The target was an AtuA-like ferredoxin-fold domain-containing protein from bacteria.

Target sequence: MSPSHTSDVTMSVPLHRLAHGRTGDKGNRSNISVIAWHPALWDLLVEQVTEARVAEQFALRHPSAVKRHLLPQLQAMNFVLDEVLDGGVNDALNLDSHGKALSFLLLDMQVEVPPHLQTHLVGPER

Starting minibinder sequence: SNRMERVERALRKTIERFQATSKMFREGTGVSYRERAEMEEEWFDVVDKALSLILQLEELANQ

In silico complex, binder last:
Amino acid sequence: MSPSHTSDVTMSVPLHRLAHGRTGDKGNRSNISVIAWHPALWDLLVEQVTEARVAEQFALRHPSAVKRHLLPQLQAMNFVLDEVLDGGVNDALNLDSHGKALSFLLLDMQVEVPPHLQTHLVGPER
Amino acid sequence: SNRMERVERALRKTIERFQATSKMFREGTGVSYRERAEMEEEWFDVVDKALSLILQLEELANQ
């Protein structure tokens, strides 16, 4: 039995360990861009950061639709969320600005990372 | 349309720049977290422009 089991074990980590996210500046529709930190993580992100998973992550915000747009040449994707009730200014001000609150929520989504990709994870501390 | 062609051309140029930056990043030594953040700002600008076009096309398709 090897004490280095962590190299053989899938980790559950928040999305910000694999990608950076930023809410886009498109006014009347909420959108969040996600860019992989490393190209090796891209296929994993495509497989796990799906419309269904994002809809579940945002269920308390009541989006009427979640649409994913893939930009593989940039190792990036974007989520458009329709009718997200960020119009409650108090909700945004309770945690952050409107844009930051949405991206922070998405970036807290858990991702299962197999051992061979774990070397590409970013933060929290080294 | 000419507008779409301009956006697609700009996107292609940005993708080429992204690919070059990513190569330097992976082949360079000691790229800091700060340097990665600066690269991502540039990358988000590309994604924002592409999304704007995609949303415009979706609007037209829904008419």

None of these binders was made or assayed; all structures and binding effects are computed predictions.

## Trial 1: R36K

For R36K, predicted binding to the target was about the same as for the starting design, which remained the baseline. Arg36, in the binder's second helix, lay against target Trp37, whereas lysine made no consistent contact. The arginine contact therefore appeared to contribute little.

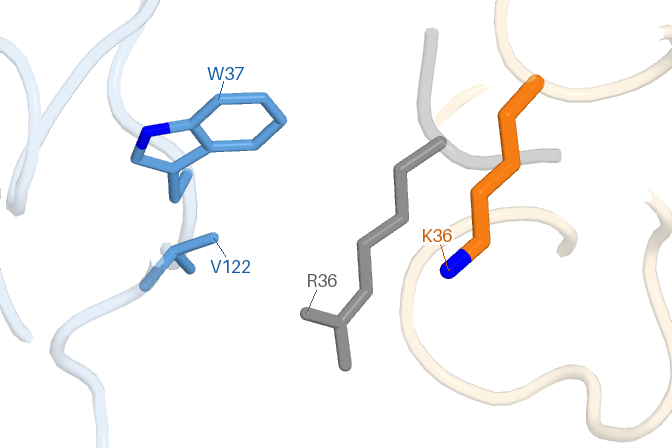
R36K with target Trp37 and Val122, showing the old side chain in gray, the new one in orange and target residues in blue. Only one of the repeated predictions is pictured each time, with dashes for its possible hydrogen bonds; the text counts only contacts that most of the models share.

## Trial 2: I15L

In the I15L variant, modelled binding was weaker than in the baseline, and the edit was dropped. Ile15, in the binder's first helix, rested against target Gln73 and Leu74. With leucine, the binder could not be placed reliably, so the contacts did not reveal why this similar side chain fared worse.

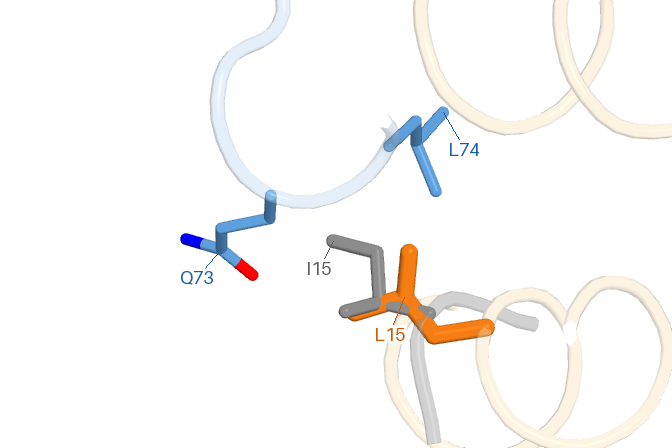
I15L with target Gln73 and Leu74.

## Trial 3: E58D

Incorporating E58D was predicted to leave affinity essentially unaltered, and the baseline stood. Glu58, near the end of the binder's second helix, hydrogen-bonded to target His69. The shorter aspartate found no stable partner, suggesting that this bond was dispensable.

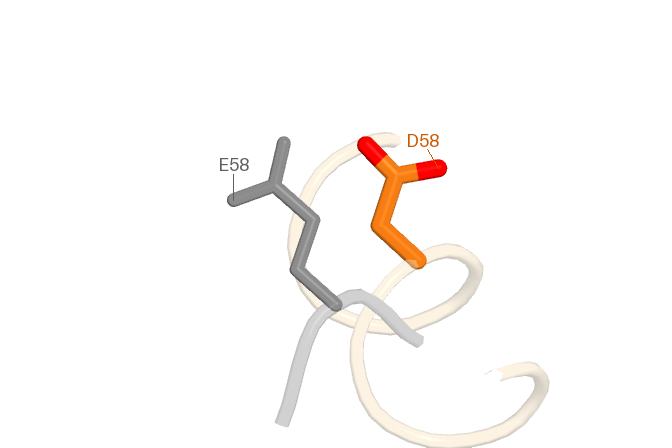
E58D, with the old binder laid onto the new pose and no target residue close enough to draw.

## Trial 4: D48E

The predicted change in binding for D48E was an increase, and this variant became the baseline. Both aspartate and glutamate at this second-helix position formed a salt bridge with target Arg22. Since the charge was unchanged, the extra methylene group may have let the side chain reach this polar patch with less strain.

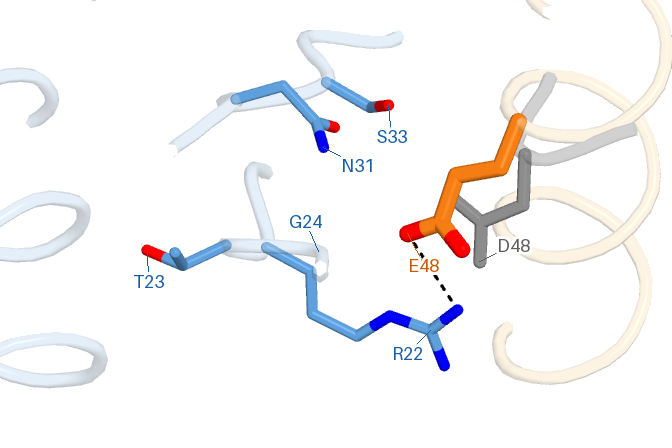
D48E with target Arg22, Asn31 and Ser33.

## Trial 5: R36W

Modelling indicated that R36W greatly weakened the interface, and it was rejected. Binder Arg36 only grazed target Trp37 in the baseline, and the tryptophan variant had no well-defined binding arrangement. Because lysine had been tolerated, the bulky, rigid ring was a likelier cause than the loss of arginine.

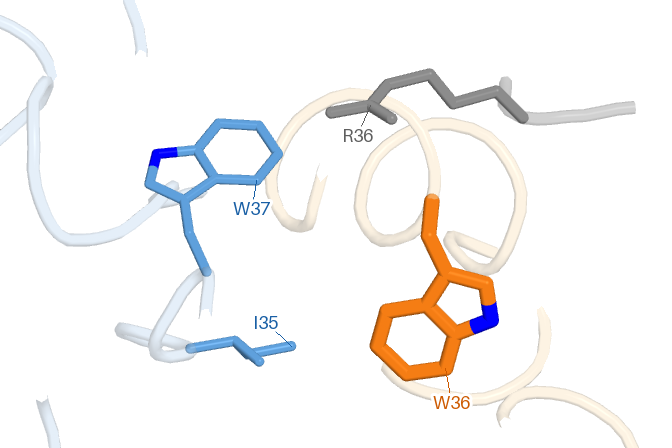
R36W laid onto the earlier design's pose, with target Ile35 and Trp37.

## Trial 6: E41A

For E41A, computed binding held steady, and the baseline was retained. Glu41, in the binder's second helix, made only marginal contact with target Arg22 in this baseline, as did alanine. Its carboxylate seemed unnecessary, perhaps because binder Asp45 and Glu48 already offered negative charge to that arginine.

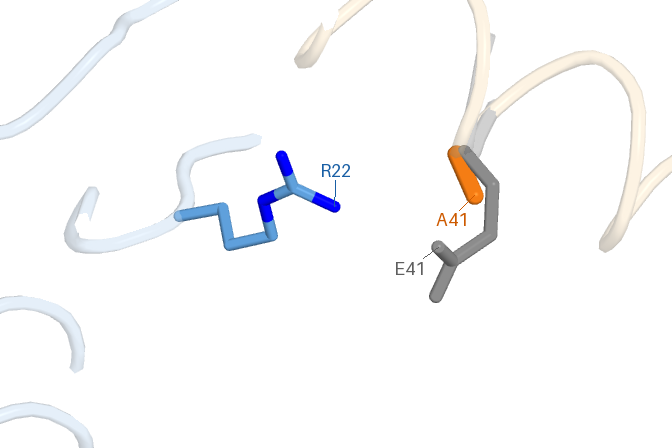
E41A with target Arg22.

## Trial 7: Q19R

The Q19R variant was predicted to bind about as strongly as the baseline and was not adopted. Gln19, in the binder's first helix, hydrogen-bonded to the backbone of target Gln73, while arginine merely brushed that residue. The hydrogen bond apparently added little, as is common where water can take a partner's place.

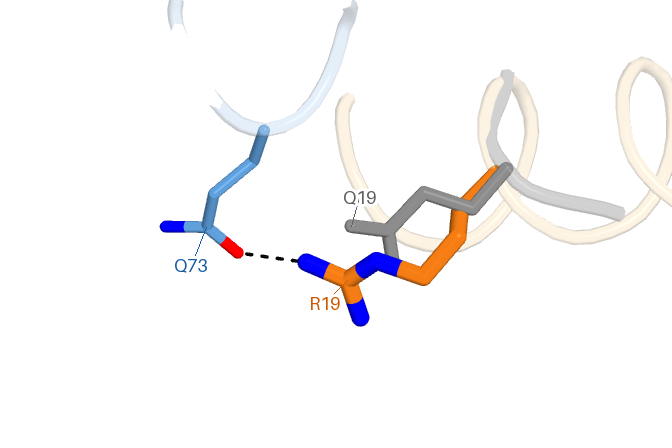
Q19R with target Gln73.

## Trial 8: V46L

Incorporating V46L boosted predicted affinity by a large margin, and the edit was carried forward with D48E. At this second-helix position, valine and leucine both made only light contact with target Leu74. The differences lay elsewhere: binder Phe25 gained contact with target Trp37, and binder Leu51 replaced Ala50 against target Leu71. The larger side chain may have adjusted how the helices sat on these nonpolar residues, since its own target contact did not explain the gain.

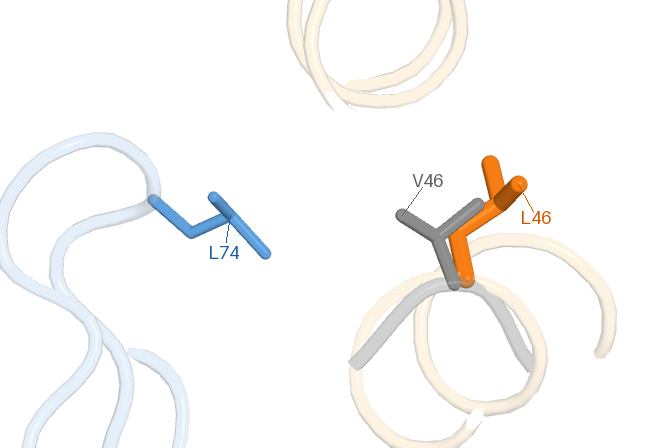
V46L with target Leu74.

## Trial 9: F18L

The computed change in binding for F18L was a large decrease, so phenylalanine stayed. Phe18, in the binder's first helix, spanned target Ile35 and Leu74, but leucine reached only Leu74. Binder Val47 also lost contact with target Ala76, and binder Leu51 with target Leu71. The smaller side chain probably left this hydrophobic patch underfilled and loosened the surrounding packing.

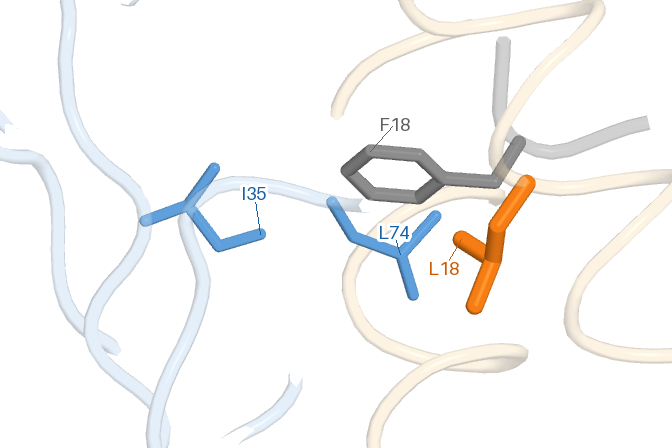
F18L with target Ile35 and Leu74.

## Trial 10: F44E

According to the modelling, F44E severely weakened the interface, and it was discarded. Phe44, in the binder's second helix, covered His20, Gly21, Arg22, Ser33 and Ile35 on the target's strands. Glutamate stayed against His20 and Arg22, forming a hydrogen bond and a salt bridge respectively, but lost the rest. Binder Gln19 also gained a hydrogen bond to the backbone of target Gln73. These polar interactions seemingly could not replace the broad surface buried by the ring.

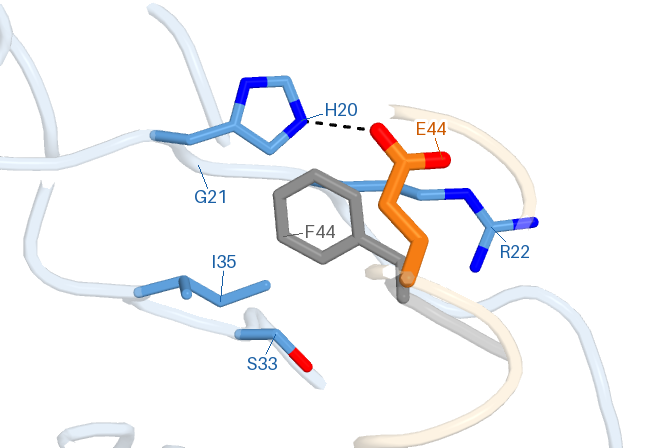
F44E with target His20, Gly21, Arg22, Ser33 and Ile35.

## Trial 11: E48G

For E48G, predicted binding was lower, and the baseline was unchanged. Binder Glu48 formed a salt bridge with target Arg22, whereas glycine had no persistent target contact. Removing the side chain probably left the polar patch out of reach, and glycine may also have made the helix less stable.

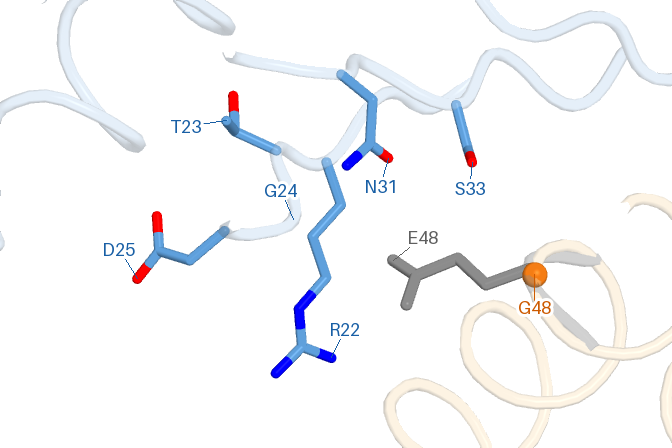
E48G with target Arg22, Asn31 and Ser33.

## Trial 12: E48N

In the E48N variant, modelled binding was weaker than in the baseline, so glutamate was kept. Binder Asn48 hydrogen-bonded to target Ser33 in place of the salt bridge with target Arg22, and binder Asp45 lost its own bridge to that arginine. Asparagine is as short as aspartate, which had also trailed glutamate, so limited reach was a plausible shared cause.

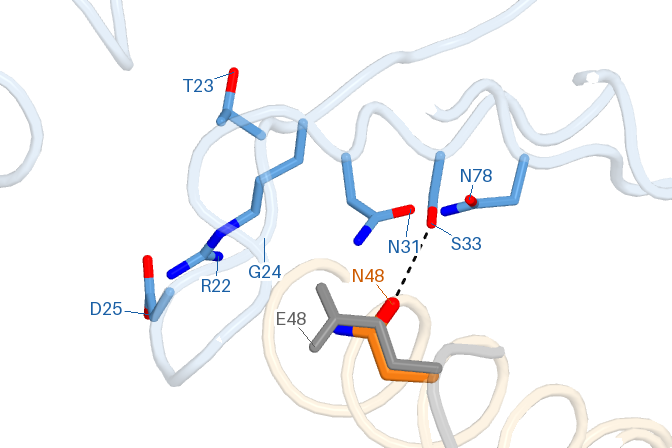
E48N with target Arg22, Asn31, Ser33 and Asn78.

## Trial 13: I54K

Incorporating I54K made little difference to expected affinity, and the edit was not kept. Ile54, late in the binder's second helix, skimmed target Leu71. Lysine instead hydrogen-bonded to the backbone of target Leu70, while binder Leu51 lost contact with target Leu71. The gain and loss may have cancelled, or both may have been minor.

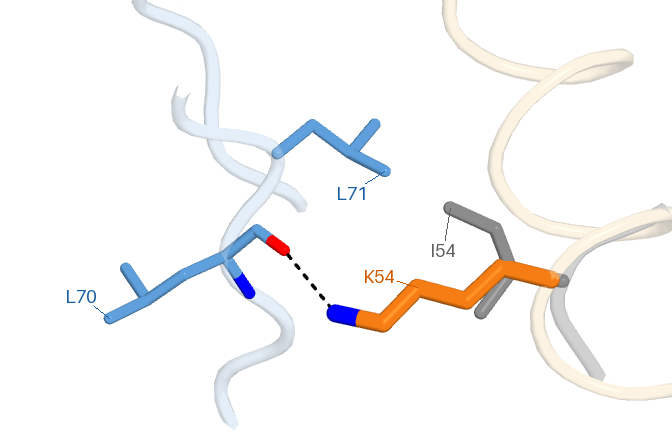
I54K with target Leu70 and Leu71.

## Trial 14: F18V

The predicted effect of F18V on binding was a steep decrease, and it was rejected. Like leucine, valine kept binder Phe18's contact with target Leu74 but lost the one with target Ile35. No other contacts were lost this time, supporting the inference that the ring's reach to Ile35 mattered in itself.

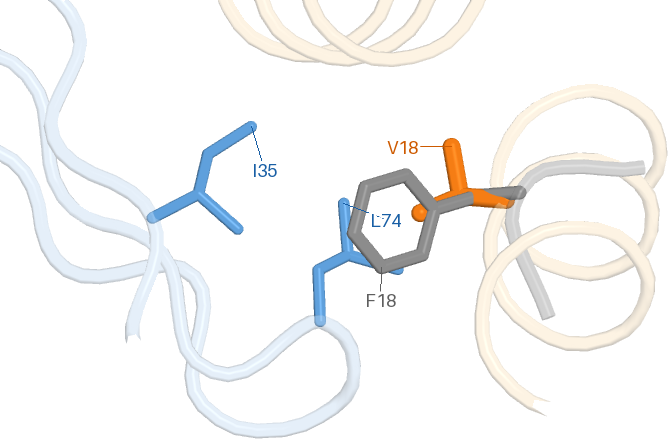
F18V with target Ile35 and Leu74.

## Trial 15: W43M

Modelling indicated that W43M strengthened the interface, and it joined V46L/D48E in the baseline. Trp43, in the binder's second helix, contacted target His20, Ile35 and Trp37, while methionine retained only Ile35. Binder Phe25, however, now met target His20, and binder Gln19 hydrogen-bonded to the backbone of target Gln73, although binder Leu51 left target Leu71. The slimmer, flexible methionine may have preserved hydrophobic contact while letting the first helix settle closer.

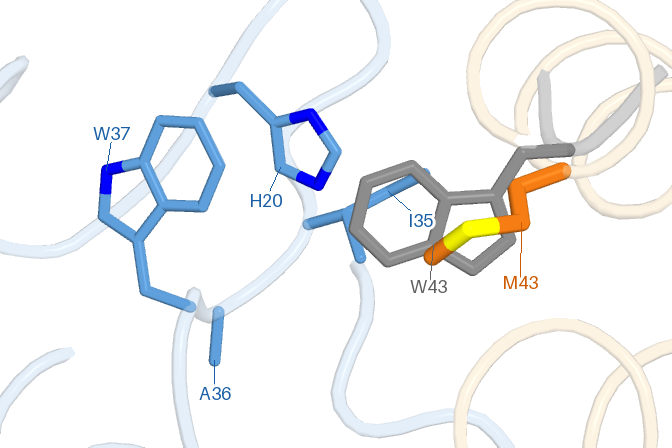
W43M with target His20, Ile35, Ala36 and Trp37.

## Trial 16: E48Q

For E48Q, computed binding was about level with the baseline, which kept glutamate. Binder Gln48 exchanged the salt bridge with target Arg22 for hydrogen bonds to target Asn31 and Ser33. Neutral glutamine matched glutamate, whereas aspartate, asparagine and glycine had all fallen short. The position thus appeared to need a sufficiently long polar side chain more than a negative charge.

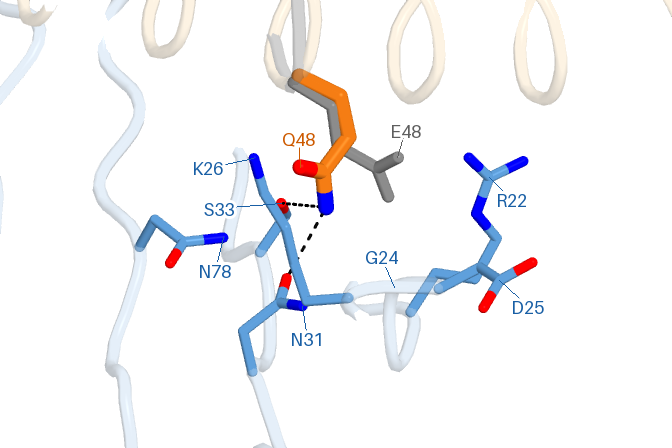
E48Q with target Arg22, Asn31, Ser33 and Asn78.

## Trial 17: E40R

In the E40R variant, predicted binding was about as strong as in the baseline, and the edit was not adopted. Both side chains at this second-helix position lay against target His20 and hydrogen-bonded to it. Arginine added a hydrogen bond to the backbone of target Gly21, while binder Met43 lost contact with target Ile35. Either charge seemed acceptable here, perhaps because both long side chains could engage the histidine.

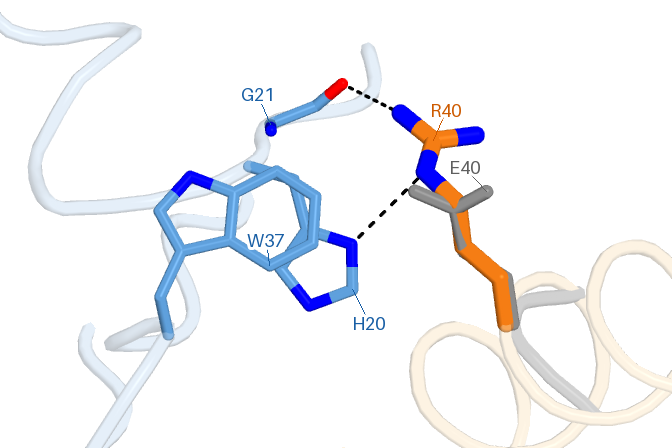
E40R with target His20, Gly21 and Trp37.

## Final design

The best design was W43M/V46L/D48E. It was predicted to bind far better than the starting design, and its interface was modelled with confidence.

Final sequence: SNRMERVERALRKTIERFQATSKMFREGTGVSYRERAEMEEEMFDLVEKALSLILQLEELANQ

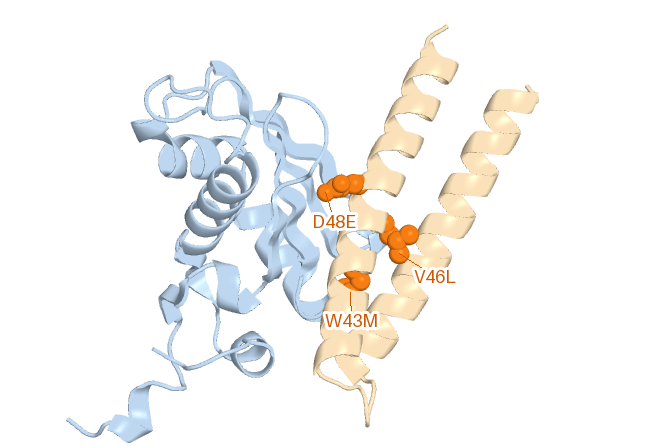
The final complex, with the target in pale blue, the binder in pale orange and the side chains that differ from the start as orange spheres.

## What the predictions favored

The predictions favored a hydrophobic core built on binder Phe18, spanning target Ile35 and Leu74, and binder Phe44, covering the target's strands. Around these rings, they preferred isoleucine to leucine at binder position 15, methionine to tryptophan at 43, and, by a wide margin, leucine to valine at 46. Binder position 48 was best served by a long polar side chain, either glutamate pairing with target Arg22 or glutamine bonding to target Asn31 and Ser33.

Binder positions 19, 40, 41, 54 and 58 tolerated the edits tried, and position 36 accepted lysine. The predictions argued against smaller aliphatic residues at 18, glutamate in place of the ring at 44, tryptophan at 36, and short or absent side chains at 48.